Interviewer: A lone cysteine sits in a helix near the end of our target, a DUF4376 domain-containing protein from Escherichia coli. What should we know before changing its 63-residue minibinder?

Designer: All the structures and binding outcomes here come from computation, and none is measured. The starting design has no reliably predicted position on the target.

Interviewer: The target sequence is LTAGTYGSVSAFVATEAVLEAAKAAKREEINIWRDVQENMEYVMEFNGRHWDYGKKTLSRISTTRLMAENNRLPEGFAWTDGDNNVVPVTAAEIIALADATEQAMFKKGVEINTRQLQMKSEVRALQTLEEICVYRIGWPEATGE

The binder starts as DDDFSEILEEALEILKLLFKMYKNFFKNNGDDDSETSKKRRRAFRMFFRDVVKILAELIKEAQ

A model of the two together, with the target as the first chain:
């Protein structure tokens, strides 16, 4: 369905309203996708190891960083890497890892926000109910871009 | 009368597209019990309700 193919003002207005409702529903799907991405755990490489990052990990390492900065880490302190290895770490190493985690979280957040805005812009430009129906939500590789 | 018939034909076409959207939505979102899938199904039901209301108003106005 496209606007302007109908013979009465009432039918034209109803068609515009249906298109807007469909776009609003697609935007809500994009919001749900965004929420999933923001709450996922990810993996980064740092100093030759894979490390998990995400909201949960950031919370835990932030407390640990504070303890490291105040020389309060227990003797033999270790952190678990992304392959589930228990890795002994110095205070300097855990502070560096916390910095890397914060940077990875910030970058991921920007990527998610940029992508969700891009998809909403593309949805806004769609002109037919069919186009809205088949619009795929996801990262560009997953949507066939 | 002719205007009423045209409006009913347009409402039918919109309903056909709604059923196509419903099929595509179900095929792509399945019966997954995840919280994400529950939110998607709720959002779709609200969208469907909104369109039905729009069509009902269009038909009332055309009488």
């Amino acid at each position: 369905l496209t606007a302007g193919t109908y013979g009465s003002v009432s039918a034209f207005v109803a068609t515009e309203a249906v298109l807007e409702a469909a776009k609003a529903a697609k935007r809500e799907e994009i919001n749900i996708w965004r929420d999933v991405q923001e709450n996922m755990e990810y993996v980064m490489e740092f100093n030759g190891r894979h490390w998990d990052y995400g909201k949960k990990t950031l919370s835990r390492i932030s407390t640990t960083r504070l303890m490291a900065e105040n020389n309060r880490l227990p003797e033999g302190f270790a952190w678990t890497d992304g392959d589930n290895n228990v890795v002994p770490v110095t205070a300097a190493e855990i502070i560096a890892l916390a910095d890397a985690t914060e940077q990875a979280m910030f970058k991921k957040g920007v990527e998610i926000n940029t992508r969700q805005l891009q998809m909403k812009s593309e949805v806004r430009a769609l002109q037919t109910l069919e186009e809205i129906c088949v619009y795929r939500i996801g990262w560009p590789e997953a949507t066939g871009e | 009368d002719d205007d009423f018939s045209e409006i009913l034909e347009e409402a039918l076409e919109i309903l056909k597209l709604l059923f196509k959207m419903y099929k595509n939505f179900f095929k792509n979102n399945g019966d997954d019990d995840s919280e994400t899938s529950k939110k998607r199904r709720r959002a779709f039901r609200m969208f469907f309700r909104d369109v039905v209301k729009i069509l009902a108003e269009l038909i009332k106005e055309a009488q």

Substitutions always refer to the binder. Do p.Ile7Ala, p.Glu10Arg and p.Leu58Val together make the association less stable?

Designer: Yes, predicted association becomes less stable. Two hydrophobic side chains shrink, one in each helix, and a charge reverses in the first helix. Neither design docks convincingly, so I can't single out a cause. The starting design remains the running best.

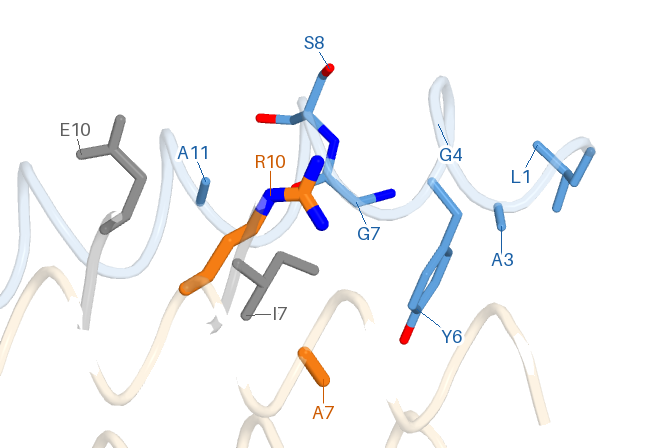
Close-up of p.Glu10Arg and p.Ile7Ala near target Tyr6, Ser8 and Ala11, with old side chains gray, new ones orange and target residues blue. Here and below, any dashes link polar atoms that lie close in one sampled model; the text follows the consensus of the predictions, so the two can differ.

Interviewer: Estimate whether p.Met21Leu improves, impairs or maintains binding.

Designer: It is predicted to maintain it. This first-helix position stays hydrophobic, trading a flexible side chain for a branched one, and the binder's placement stays uncertain. Met21 is retained.

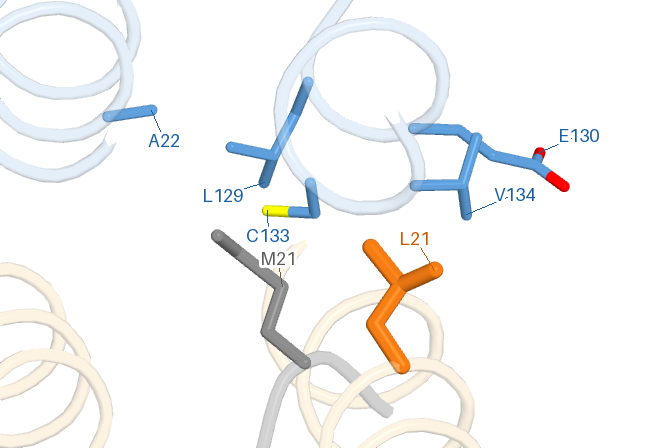
Close-up of p.Met21Leu with target Ala22, Leu129, Glu130, Cys133 and Val134.

Interviewer: Assess whether p.Ile54Val damages binding.

Designer: It does; predicted binding suffers. Valine removes one carbon from this second-helix side chain. That could loosen packing, though there are no dependable contacts to confirm it.

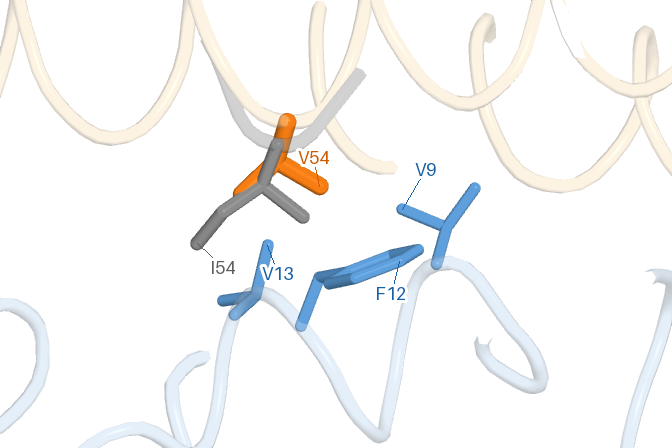
Close-up of p.Ile54Val with target Val9, Phe12 and Val13, the old binder laid onto the new pose.

Interviewer: Would you expect p.Glu61Ile to destabilise the complex?

Designer: Yes, the modelled complex is destabilised. Near the end of the second helix, a charged group that can accept hydrogen bonds gives way to hydrocarbon. With neither design settled on the target, the reason is unclear.

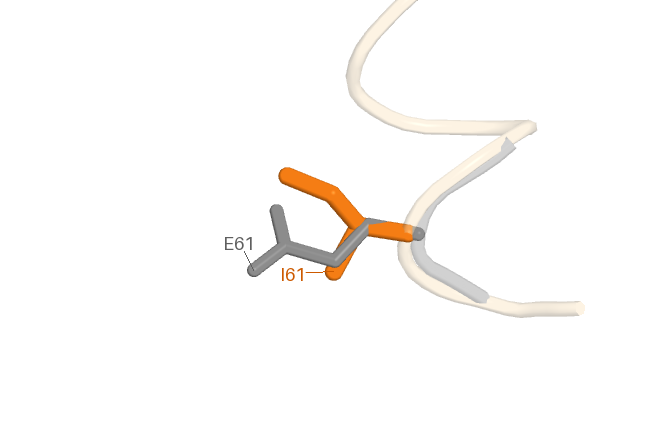
Close-up of p.Glu61Ile, the old binder laid onto the new pose, with no target residue close enough to draw.

Interviewer: Would you expect p.Arg40Ala to help the binder engage?

Designer: No, it is predicted to hinder engagement. The second helix loses a positive charge and a long side chain. Either might matter, but the docking is too uncertain to say which.

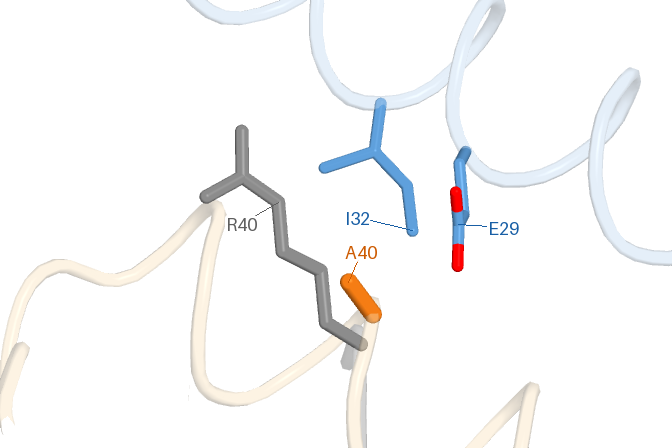
Close-up of p.Arg40Ala with target Glu29 and Ile32.

Interviewer: Compared with the running best, does the variant with p.Lys20His, p.Arg40Val and p.Glu61Thr bind better?

Designer: No, predicted binding declines. Three long, charged side chains become shorter and largely neutral, still without a trustworthy pose. The result fits the earlier losses at 40 and 61, but isolates none of the substitutions.

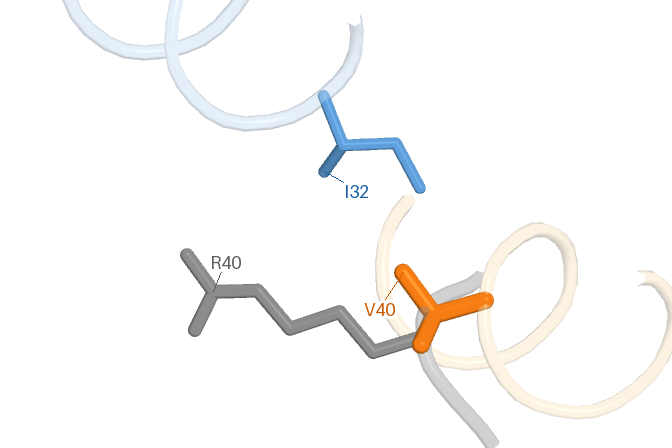
Close-up of p.Arg40Val with target Ile32.

Interviewer: Does p.Ile7Ala alone make the association less stable?

Designer: No, computed stability is about the same, and the binding mode remains unresolved. The bulk at 7 seems dispensable, suggesting that the earlier loss involved p.Glu10Arg, p.Leu58Val or the combination. Ile7 stays.

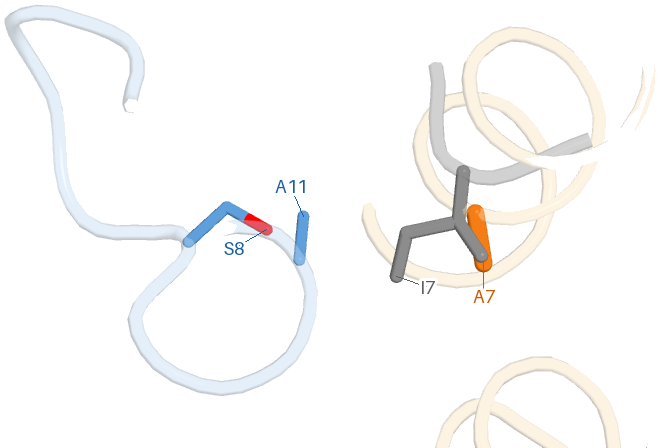
Close-up of p.Ile7Ala with target Ser8 and Ala11.

Interviewer: What is your estimate for p.Glu61Tyr?

Designer: It is predicted to impair binding. No reliable contacts explain this, but an aromatic ring with a hydroxyl now fails to replace glutamate, as isoleucine did. Perhaps the carboxylate itself matters.

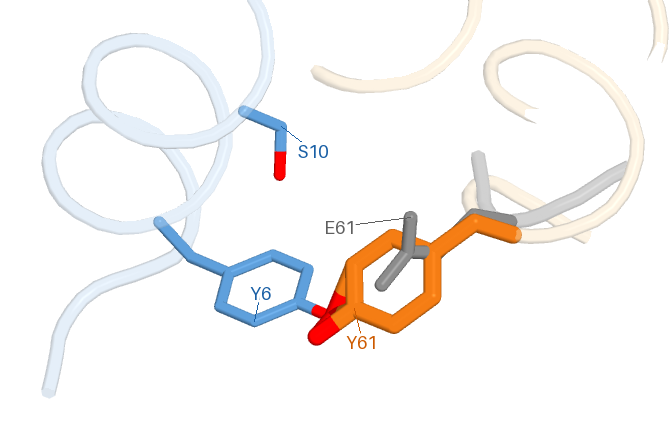
Close-up of p.Glu61Tyr with target Tyr6 and Ser10.

Interviewer: Does p.Ile54Leu damage binding?

Designer: It does; modelled binding suffers. Leucine has isoleucine's size with different branching, while valine had its branching but less size. I infer that exact shape matters here, although the pose is still doubtful. The starting design is still the running best.

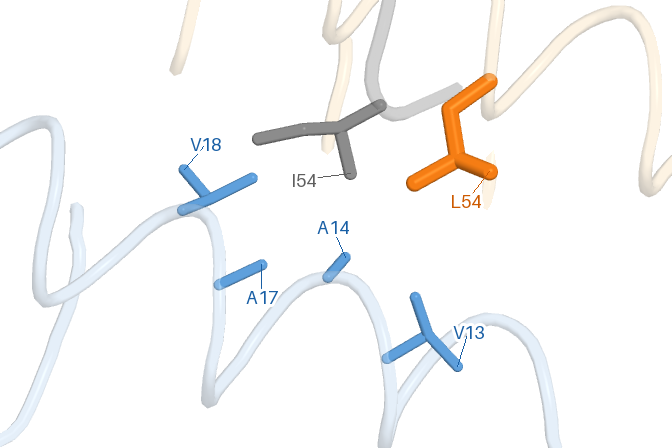
Close-up of p.Ile54Leu with target Val13, Ala14, Ala17 and Val18.

Interviewer: Would you expect p.Met21Gln to destabilise the complex?

Designer: No, the predicted complex is stabilised, and this variant becomes the running best. Where the methionine design had no settled placement, there is now a credible one, with binder Gln21 against target Cys133. Since leucine made no difference, a polar amide may suit this spot better than a hydrophobic group, perhaps because it can lie against the cysteine while staying partly in water.

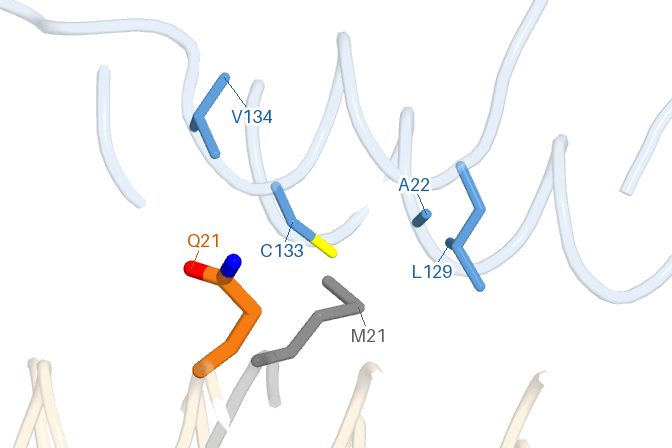
Close-up of p.Met21Gln with target Ala22, Leu129, Cys133 and Val134.

Interviewer: Should p.Gln21Asn help the binder engage?

Designer: Yes, the prediction is that it helps, and it is carried forward. Asparagine keeps the amide and the contact with target Cys133, but is one carbon shorter. The binder shifts: its Phe25 meets target Lys26, its Arg40 forms a salt bridge with target Glu29, and its Thr36 leaves target Val36. The shorter reach may let the helices seat more favorably.

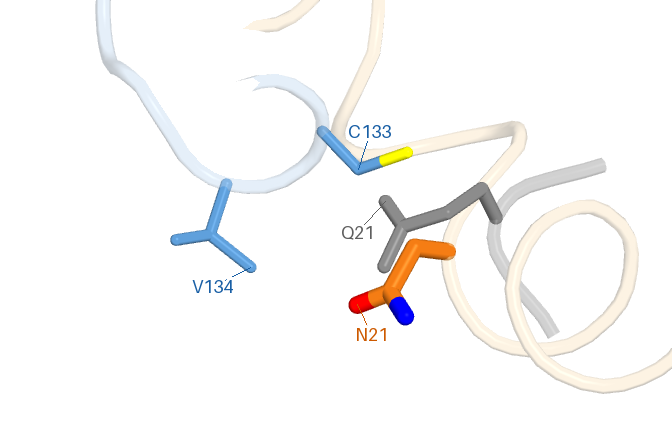
Close-up of p.Gln21Asn with target Cys133 and Val134.

Interviewer: Does the p.Phe44Tyr variant bind better than the running best?

Designer: Yes, predicted binding improves, making it the new running best. Phe44, in the second helix, had no consistent contact with the target. Tyr44 rests against target Glu29 and hydrogen-bonds to it, plausibly because the added hydroxyl gives the carboxylate a donor. The pose moves again, restoring binder Thr36 against target Val36 while losing the Phe25 contact and the Arg40 salt bridge.

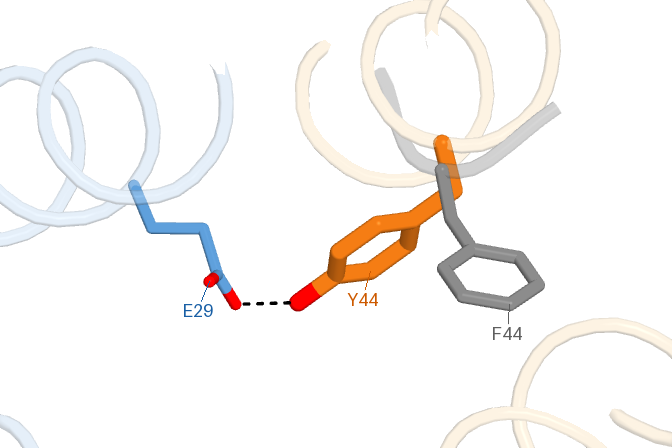
Close-up of p.Phe44Tyr with target Glu29.

Interviewer: Does p.Ile14His make the association less stable?

Designer: Yes, predicted association becomes far less stable, so Ile14 stays. This first-helix isoleucine only grazes target Val18 and Leu129, yet with histidine the binder no longer docks convincingly. A polar ring may fit poorly beside those hydrophobic residues, or disturb packing between the binder's own helices.

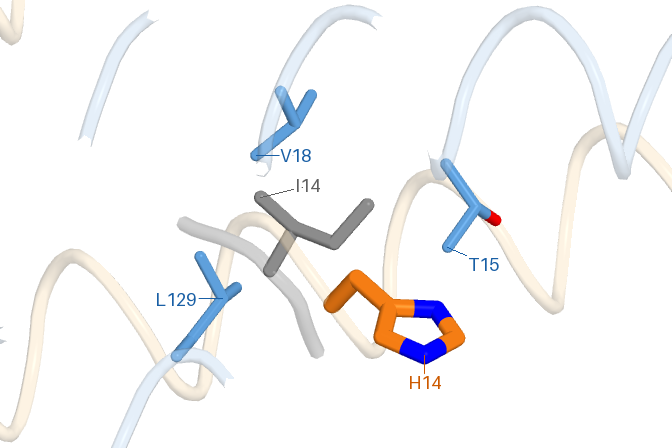
Close-up of p.Ile14His with target Thr15, Val18 and Leu129.

Interviewer: Estimate the effect of p.Phe25Met, p.Asp32Gln and p.Lys39Arg together.

Designer: They are predicted to improve binding, and all three are carried forward. Binder positions 25, in the first helix, and 32, in the loop, make no lasting target contact before or after. In the second helix, Lys39 lay against target Ile32. Arg39 keeps that contact and adds salt bridges to target Glu28 and Asp35. Binder Arg40 also regains its bridge to Glu29, and Tyr44 reaches target Ala25.

Arginine's broad charged tip suits this acidic stretch, and removing the binder's Asp32 might reduce repulsion. But the substitutions come together, so none can claim the gain.

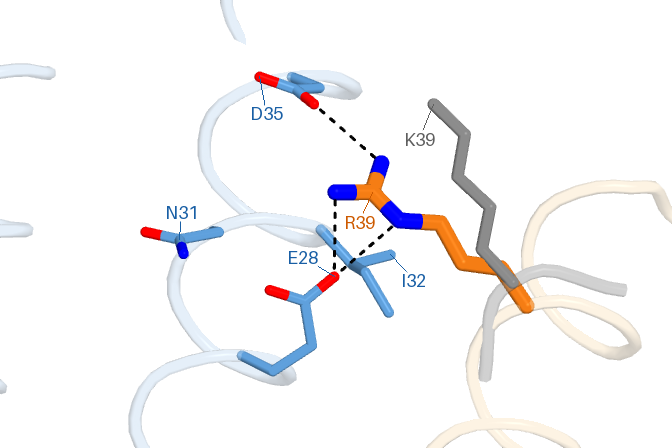
Close-up of p.Lys39Arg with target Glu28, Asn31, Ile32 and Asp35.

Interviewer: On this new running best, does p.Ile14His damage binding?

Designer: It does; predicted binding suffers greatly. The light touch on target Val18 and Leu129 again gives way to an uncertain pose. The added salt bridges evidently cannot compensate, and a residue with little direct contact can still matter a great deal. Ile14 is kept.

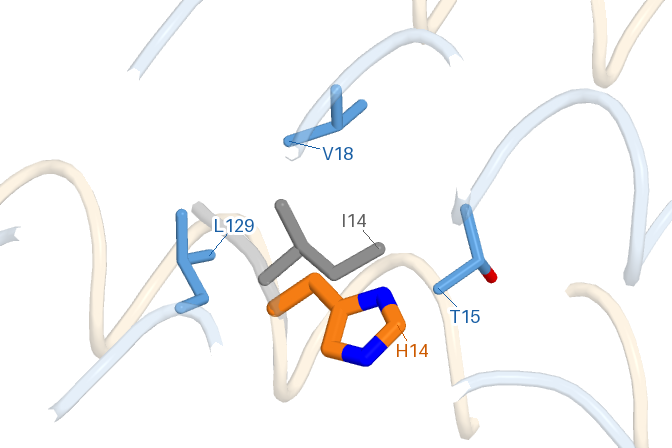
Close-up of p.Ile14His with target Thr15, Val18 and Leu129, the variant laid onto the earlier design's pose.

Interviewer: Would you expect p.Ala43Val to destabilise the complex?

Designer: No, the modelled complex is stabilised, and this becomes the running best. Ala43, in the second helix, only brushed target Glu28. Valine sits against both Glu28 and target Ala25, so its extra methyl groups probably fill a gap. Binder Arg39 loses its salt bridge to Glu28, which suggests that this particular bridge is expendable.

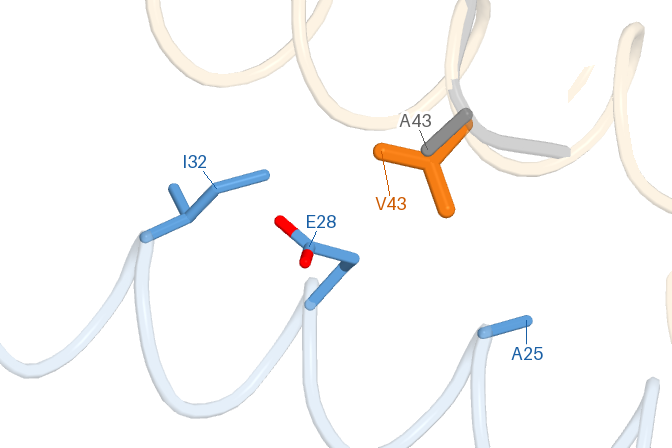
Close-up of p.Ala43Val with target Ala25, Glu28 and Ile32.

Interviewer: Would you expect p.Leu58Phe to help the binder engage?

Designer: No, predicted engagement seems unaffected. Leu58, late in the second helix, covers target Ser10, Ala11 and Ala14. Phenylalanine keeps only Ala14, and binder Glu61 loses its hydrogen bond to Ser10. The contacts don't explain why those losses cost so little. Leu58 is retained.

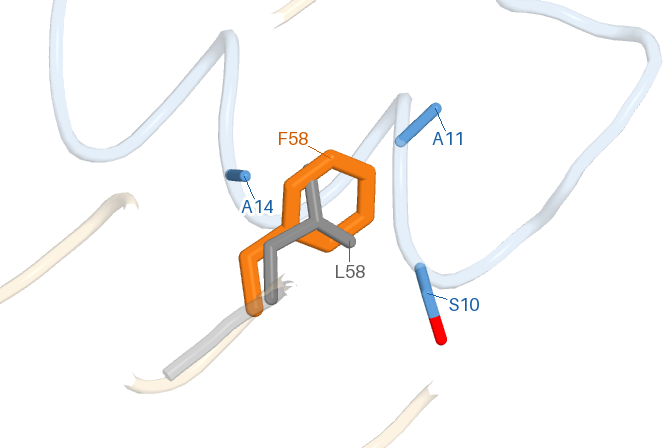
Close-up of p.Leu58Phe with target Ser10, Ala11 and Ala14.

Interviewer: Which design is best overall?

Designer: The one carrying p.Met21Asn, p.Phe25Met, p.Asp32Gln, p.Lys39Arg, p.Ala43Val and p.Phe44Tyr. It is predicted to bind far better than the start, with a confidently modelled interface.

Its sequence is DDDFSEILEEALEILKLLFKNYKNMFKNNGDQDSETSKRRRRVYRMFFRDVVKILAELIKEAQ

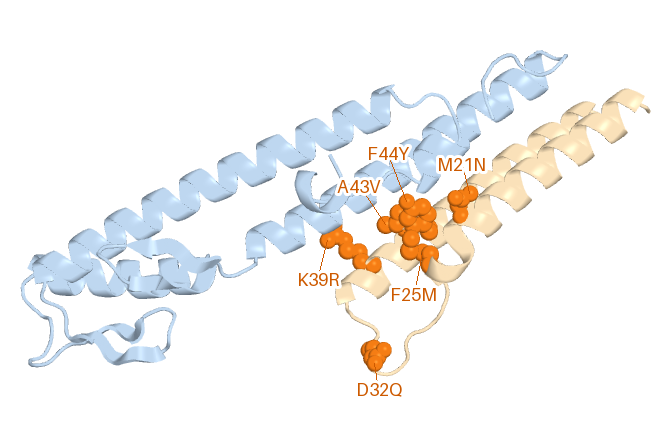
The whole final complex, with the target pale blue, the binder pale orange and side chains that differ from the start as orange spheres.

Interviewer: So what does this target want from a binder?

Designer: The predictions favor hydrophobic side chains along the target's alanine-rich helical face. Binder Leu58 covers Ser10, Ala11 and Ala14, Ile54 covers Ala14, Ala17 and Val18, and Val51 meets Val18. Binder Phe47 spans Ala21, Ala22 and Ala25, while Val43 meets Ala25 and Glu28. At one end, binder Glu61 hydrogen-bonds to Ser10.

At the acidic end, they favor positive charges and hydrogen-bond donors. Binder Arg39 pairs with Asp35, Arg40 and Tyr44 both engage Glu29, and the two arginines lie against Ile32.

Around the target's cysteine, they favor a short amide at binder position 21, which joins binder Tyr22 against Cys133. Binder Leu17 and Leu18 cover target Leu129, with Leu17 also reaching Glu130.

Above all, they argue against histidine at binder position 14. They also disfavor alanine at 40, valine or leucine at 54, and isoleucine or tyrosine at 61, though those warnings come from designs with no dependable pose.